The target is the phenylacetic acid degradation protein from Betaproteobacteria.

Target sequence: MDVSAALVNSINERSSFNRWLGIEVVEVAAGSVSLKIKWREEFGQYSGHLHAGIIGTMIDTACGFSGLTVTTSKFLASNFSVNFLRPAVGDSFVAEAQVIKRGRLQIFTRCDLYSLNGSEKKLVANGDTILCVLPESDWND

Starting minibinder sequence: SKNLSPKERKVSEKIKRALINIIFALTKAAGKLIDKLDELEATGGDPKEIEKVKAELQTLYQIGAAVQLILVDEFGVKYNF

The predicted pose of the binder on its target:
């Protein structure tokens, strides 16, 4: 098992929120991470589409995990952005994140979120985030 | 943690600190390689040298991931994203 994948899985399993969502780590490679969740009715907004908050969580989490593959330091997201491109309707949803640029103090990432319906895969949202590398003092606690 | 004797806690904290110091050393080394890679890519440097620096960075990231995994699994270090 790739050590980066083991790290991502360990951190994912330690988050009660990620466990509640049912976030499955599908793939981890240098500079990329794929996550999946299954549709549940309680994830729906008023129209029965995947709630924007869960879309945001999937993008934010996937981008953050992609950063773990290209850093030795702790980091925090300085922001993230989401574009809602299509109604998020599906049996499951896959977030595919990639590191675009690994700078000295910032890691630029992007993510595409897809709905899956049987064999059909549709892009329903995208987004990006900037991860800011933390100094040594943030290893305290 | 709360199941550890005082002596066991002291040894555990020494190991945790040593692992964190390794992270600091790795971070410094990676930073130099990131700067070198950025310079090479910006100036159209030798593709063979670029590949070498990328491979060295990947090695440092794998070592860092191993140290971080120990810190998370054995010492309860937490990450906030």
């Amino acid at each position: 098992m790739d050590v980066s994948a083991a790290l991502v899985n360990s951190i994912n399993e330690r988050s009660s929120f990620n466990r509640w969502l049912g976030i499955e780590v599908v793939e981890v490679a240098a500079g990329s991470v794929s996550l999946k969740i299954k549709w549940r009715e309680e994830f729906g907004q008023y129209s029965g589409h995947l709630h924007a908050g869960i879309i945001g969580t999937m993008i934010d989490t996937a981008c953050g995990f992609s950063g773990l593959t290209v850093t030795t330091s702790k980091f925090l997201a300085s922001n993230f952005s989401v574009n809602f491109l299509r109604p998020a309707v599906g049996d499951s949803f896959v977030a595919e994140a990639q590191v675009i640029k690994r700078g000295r103090l910032q890691i630029f990432t992007r993510c595409d979120l897809y709905s899956l319906n049987g064999s059909e895969k549709k892009l329903v949202a995208n987004g990006d985030t900037i991860l800011c590398v933390l100094p040594e003092s943030d290893w305290n606690d | 943690s709360k199941n550890l004797s005082p002596k066991e806690r002291k040894v555990s904290e020494k190991i945790k600190r040593a692992l964190i110091n390794i992270i600091f050393a790795l971070t410094k080394a990676a930073g130099k390689l990131i700067d070198k890679l950025d310079e090479l890519e910006a100036t159209g440097g030798d593709p063979k040298e670029i590949e070498k620096v990328k491979a060295e960075l990947q090695t440092l990231y794998q070592i860092g991931a191993a140290v971080q995994l120990i810190l998370v699994d054995e010492f309860g270090v937490k990450y906030n994203f």

All structures and effects on binding described here came from computational prediction, not from experiment.

## Candidate 1: Q68R

Gln68, in the binder's second helix, lay against target Leu7 and Trp139. The candidate outperformed the starting design in silico and was carried forward. Arg68 kept those contacts, reached target Thr71 and Thr72, and hydrogen-bonded to the backbone of target Leu68 and Thr71. Its length and hydrogen-bond donors probably suited the backbone carbonyls there.

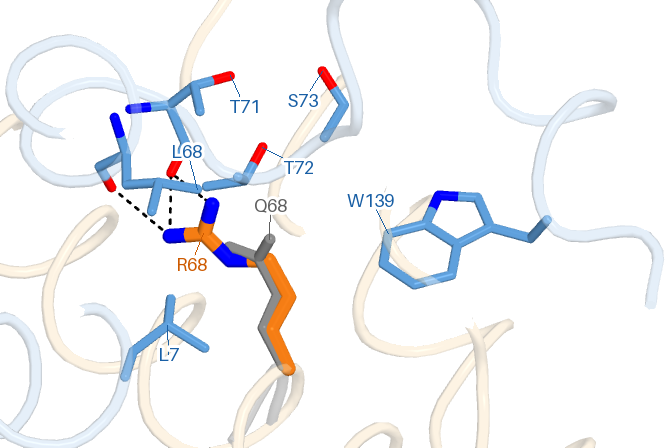
Q68R, with the old side chain in gray, the new one in orange, and target residues including Leu7, Leu68, Thr71 and Trp139 in blue. Throughout, dashed lines are the polar contacts of just the one model drawn; the description keeps to bonds found in a majority of the models.

## Candidate 2: K28R + Q62K

Binder Lys28, in the first helix, had no steady partner, while Gln62, in the second, hydrogen-bonded to target Asp2 and Ser4. The pair ranked level with the best design so far and was set aside. Arg28 formed a salt bridge with target Glu136, but Lys62 only grazed target Val3, so gain and loss may have canceled.

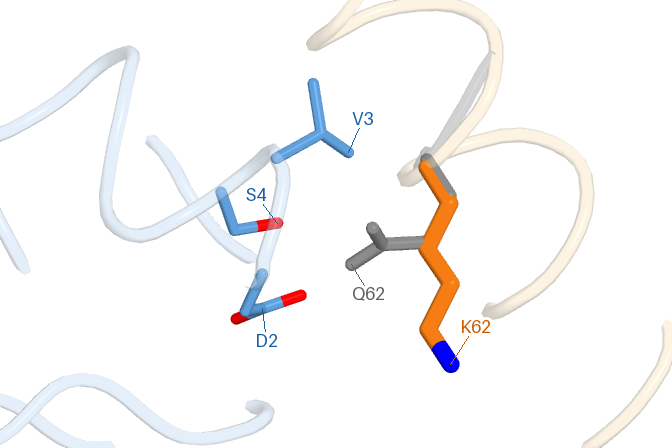
Q62K beside target Asp2, Val3 and Ser4.

## Candidate 3: Y61A + N80Q

Tyr61, in the binder's second helix, rested on target Val70 and Thr71 and hydrogen-bonded to the Val70 backbone and Arg102. Asn80, in the binder's tail, brushed target Phe75 and Leu76. Predicted binding was essentially unchanged, and neither substitution was kept. Ala61 still touched Val70, and Gln80 settled against Leu76. Either the tyrosine was dispensable or Gln80 offset its loss.

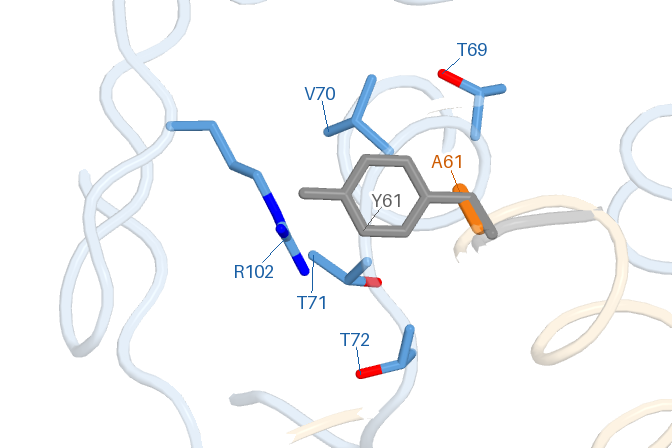
Y61A near target Val70, Thr71 and Arg102.

## Candidate 4: I20P

Ile20, in the binder's first helix, packed against target Trp139. The candidate scored below the best design so far. Pro20 merely skimmed target Asn140, and binder Tyr79 lost contact with target Ser73 and Lys74. Proline probably both removed a hydrophobic contact and disturbed the helix, since it lacks a backbone hydrogen-bond donor.

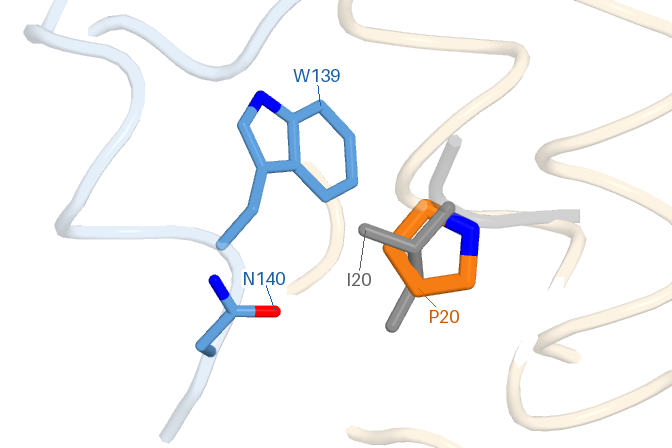
I20P with target Trp139 and Asn140.

## Candidate 5: D73N + Y79F

Asp73, in the binder's second helix, hydrogen-bonded to target Ser10 and paired with Arg14. Tyr79, in the tail, contacted target Ile11, Leu68, Lys74, Trp139 and the Ser73 backbone. Together the substitutions were computed to be favorable, and both were retained.

Asn73 kept the Ser10 bond without the salt bridge, and Phe79 stayed against Lys74 and Trp139. Although both touched less of the target, binder Ile23 and Thr27 gained contacts along target Thr72 and Ser73. A better-seated first helix might explain the result, but neither substitution could be credited individually.

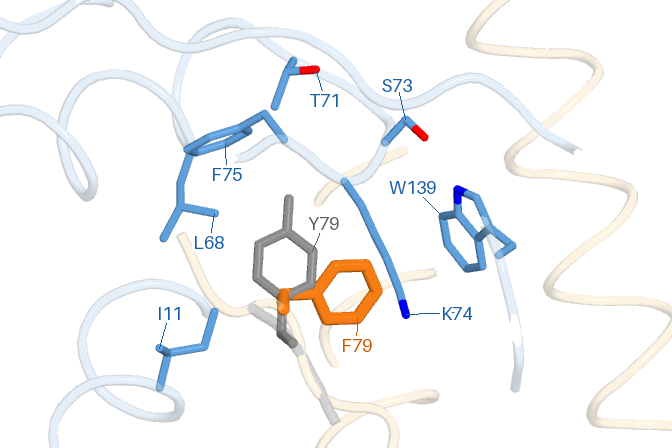
Y79F among target residues including Ile11, Leu68, Lys74 and Trp139.

## Candidate 6: I34H + V77D

Ile34, in the binder's first helix, covered target Arg102, Gly103 and Arg104, and Val77, in the tail, touched target Asp141. This combination was predicted to weaken binding sharply. His34 contacted only Arg102, adding a hydrogen bond, and Asp77 formed a salt bridge with target Lys74. The recently gained contacts of binder Ile23 and Thr27 disappeared. The new polar interactions apparently could not replace the lost packing.

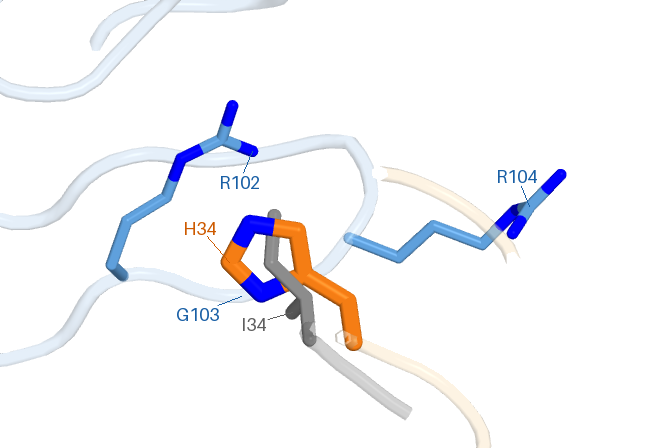
I34H beside target Arg102, Gly103 and Arg104.

## Candidate 7: Y61N + A66P

In the binder's second helix, Tyr61 lay on target Val70 and Thr71, and Ala66 scarcely reached target Val3. The candidate ranked far worse than the best design so far. Asn61 hydrogen-bonded to the Val70 and Thr71 backbone and Pro66 packed on Val3, while binder Ile23, Thr27 and Gln62 lost contacts. A mid-helix proline was a plausible cause, though Asn61 could also have contributed.

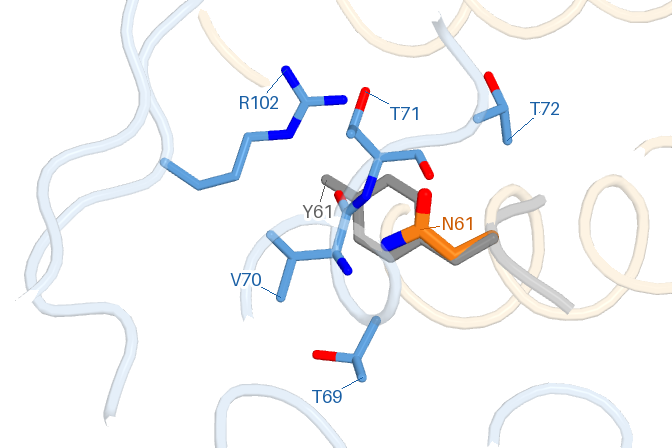
Y61N near target Val70, Thr71 and Arg102.

## Candidate 8: G31V + L69A

Gly31, in the binder's first helix, just reached target Arg104, and Leu69, in the second, sat against target Ala6 and Leu7. The pair underperformed severely in silico. No reliable bound arrangement emerged, so new contacts could not be assigned. Valine may have crowded a tight space, or alanine may have left a hydrophobic patch uncovered.

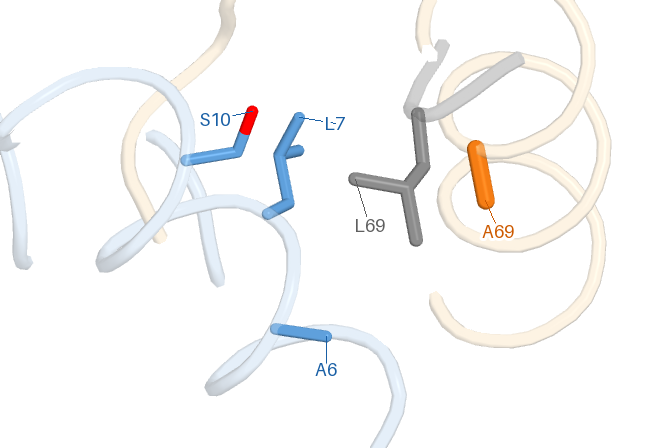
L69A, overlaid on the earlier design's pose, with target Ala6, Leu7 and Ser10.

## Candidate 9: Y61H

Binder Tyr61, which rested on target Val70 and Thr71, was now replaced alone. The substitution was computed to be strongly unfavorable. His61 kept both contacts and hydrogen-bonded to the Val70 backbone, although binder Ile23, Asp35 and Gln62 lost contacts elsewhere. Because alanine had been tolerated alongside N80Q, loss of bulk seemed an insufficient explanation. Shorter polar side chains may suit this site poorly, but the local contacts did not show why.

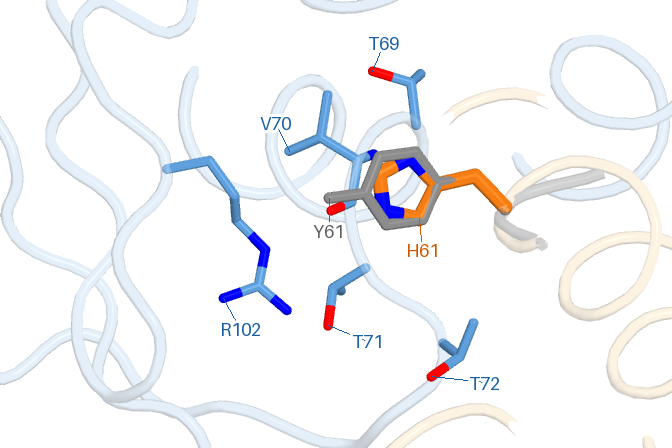
Y61H near target Val70, Thr71 and Arg102.

## Candidate 10: F24M + D38N

In the binder's first helix, Phe24 packed against target Glu136 and Trp139, and Asp38 formed a salt bridge with target Lys101. The candidate scored far below the best design so far. Met24 touched Glu136 but not Trp139, and Asn38 held Lys101 by a hydrogen bond only. Losing the aromatic contact, the charge pair or both probably outweighed the packing gained by binder Leu71, Phe79 and Phe81.

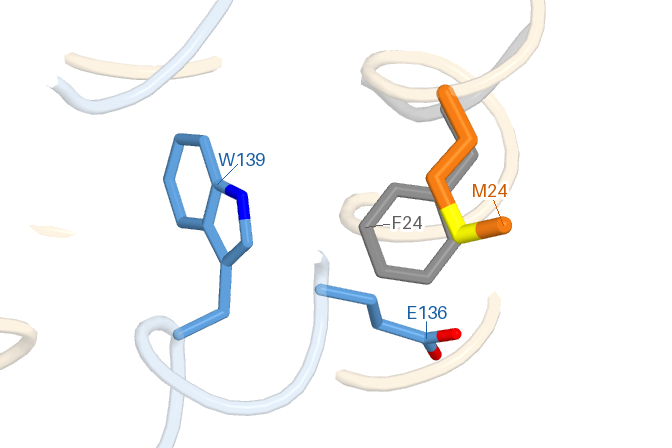
F24M with target Glu136 and Trp139.

## Candidate 11: A65S + N80D

Ala65, in the binder's second helix, touched target Val3, while Asn80 in the tail made only glancing contact with target Phe75 and Leu76. The substitutions were predicted to strengthen binding, and this became the best design so far.

Ser65 kept Val3 and added a hydrogen bond to target Ser4, whereas Asp80 remained peripheral. Binder Tyr61 regained its bond to the target Val70 backbone, and Phe81 reached target Thr61. The small hydroxyl offered the most visible explanation, but an effect of the added negative charge could not be excluded.

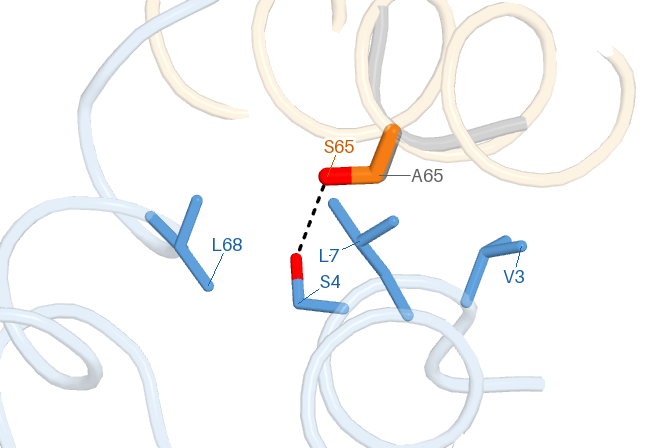
A65S with target Val3, Ser4, Leu7 and Leu68.

## Candidate 12: R68E + F81M

Binder Arg68 lay against target Leu7 and the Thr71–Ser73 loop, hydrogen-bonding to the backbone of target Leu68, Thr71 and Ser73. The binder's terminal Phe81 nestled among target Thr61, Gly64, Phe65 and Phe75. Replacing both was computed to be highly unfavorable, and the complex could not be modeled with confidence. Glutamate cannot donate hydrogen bonds to carbonyls and methionine lacks a flat ring, so either could have been responsible.

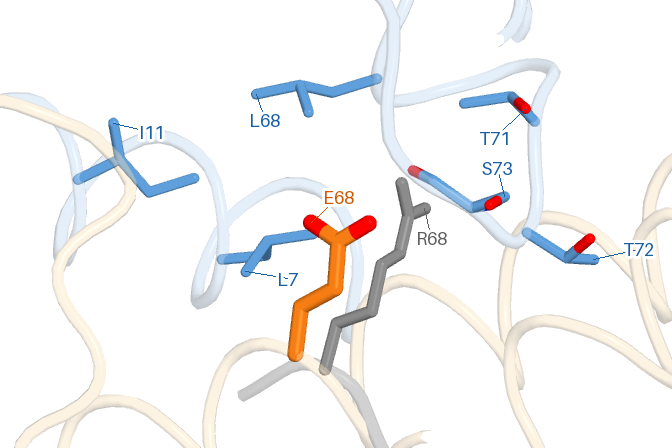
R68E, overlaid on the earlier design's pose, near target Leu7, Leu68, Thr71, Thr72 and Ser73.

## Candidate 13: F24M

Binder Phe24, still against target Glu136 and Trp139, was this time changed alone. The candidate ranked worse than the best design so far. Met24 only brushed Glu136, Trp139 and Asn140, and binder Arg17 lost its bond to the target Asp141 backbone. The rigid ring probably supported the target's C-terminal segment better than a flexible chain did. The steeper drop in candidate 10 suggested an added cost from D38N, although the parent designs differed.

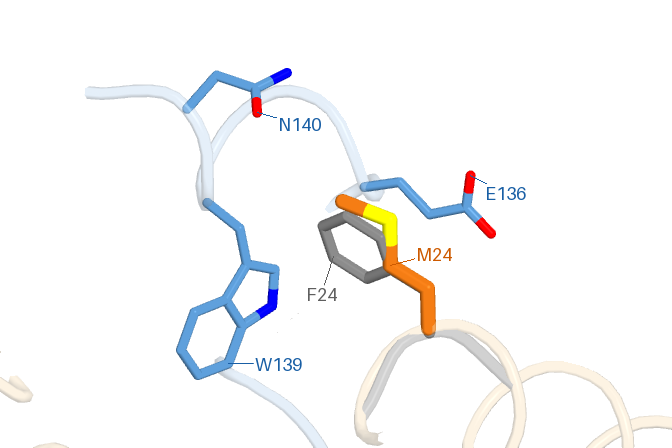
F24M with target Glu136, Trp139 and Asn140.

## Candidate 14: L69F + K78R

Binder Leu69 packed on target Ala6 and Leu7, and Lys78, in the tail, bonded through its backbone to target Lys74. The candidate underperformed the best design so far in silico. Phe69 extended its contacts to target Ser10 and Arg78 kept the backbone bond, while binder Arg17 lost its bond to target Asp141. The larger ring may have shifted the binder, though the contacts gave no clear explanation.

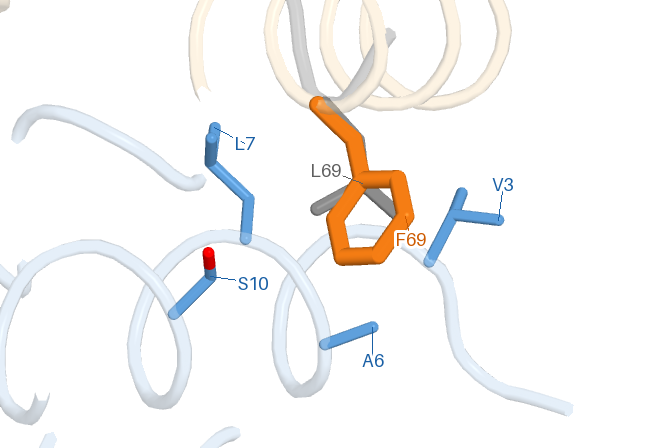
L69F with target Val3, Ala6, Leu7 and Ser10.

## Candidate 15: K78R

Binder Lys78, whose link to target Lys74 ran through its backbone, was next substituted by itself. The candidate scored about the same as the best design so far and was not adopted. Arg78 preserved that bond, as expected for an interaction not involving the side chain. This pointed to L69F as the likely liability in candidate 14.

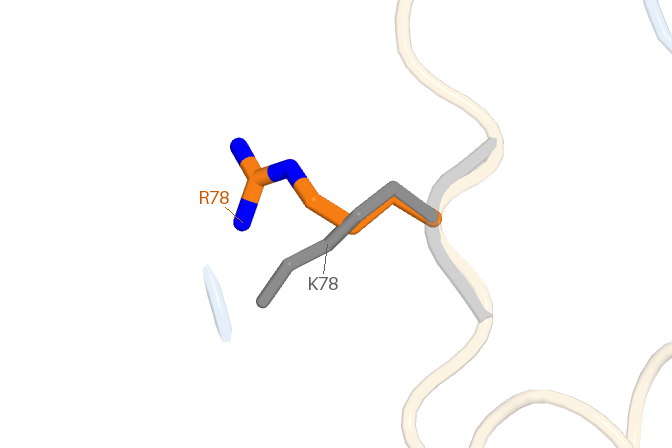
K78R, with no target residue near enough to be drawn.

## Candidate 16: R68H + F81Y

Binder Arg68 held the backbone around the target's Thr71–Ser73 loop, and Phe81 sat against target Thr61, Gly64, Phe65 and Phe75. The pair ranked far worse, with no dependable bound structure. Histidine may have been too short to reach the carbonyls, or the tyrosine hydroxyl may have fitted poorly in a largely nonpolar site. The two effects were not separated.

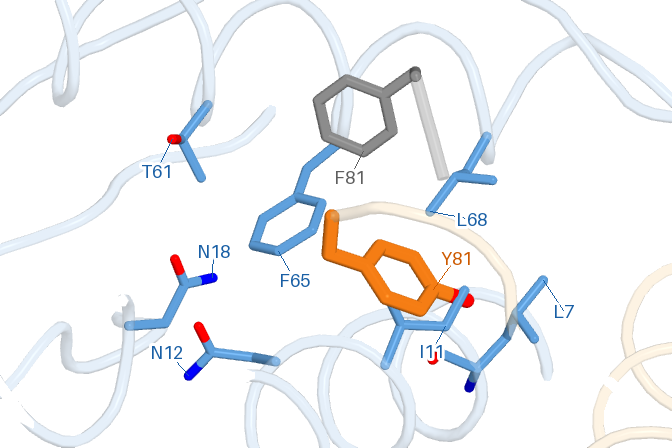
F81Y, overlaid on the earlier design's pose, among target residues including Ile11, Thr61, Phe65 and Leu68.

## Final design

Candidate 11, carrying A65S + Q68R + D73N + Y79F + N80D, was the best overall. It ranked far better than the starting design, and its interface was predicted with confidence.

Final sequence: SKNLSPKERKVSEKIKRALINIIFALTKAAGKLIDKLDELEATGGDPKEIEKVKAELQTLYQIGSAVRLILVNEFGVKFDF

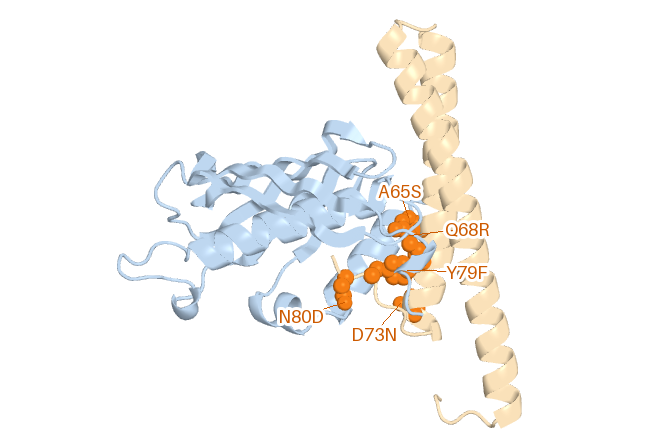
The final complex, with the target in pale blue, the binder in pale orange and side chains that differ from the start as orange spheres.

The predictions favored a long hydrogen-bond donor, arginine, at binder position 68, facing the backbone of target Leu68, Thr71 and Ser73. They also favored hydrophobic cover for target Trp139, supplied by binder Ile20, Ile23, Phe24 and Phe79, and leucine at binder position 69 against target Ala6 and Leu7. Tyrosine at binder position 61 suited target Val70 and Thr71, although alanine was tolerated in one pair.

Evidence from paired substitutions was less certain. It supported keeping binder Phe81 beside target Phe65 and Phe75, Ile34 on target Arg102–Arg104, and the charge of Asp38 opposite target Lys101. Binder Ser65 and Asn73, which offered neutral hydrogen bonds to the target's N-terminal helix, each belonged to a favorable pair.

The predictions argued against helical prolines, histidine at binder position 61, methionine at 24, probably a bulkier or smaller residue at 69, and trading hydrophobic packing for new polar contacts.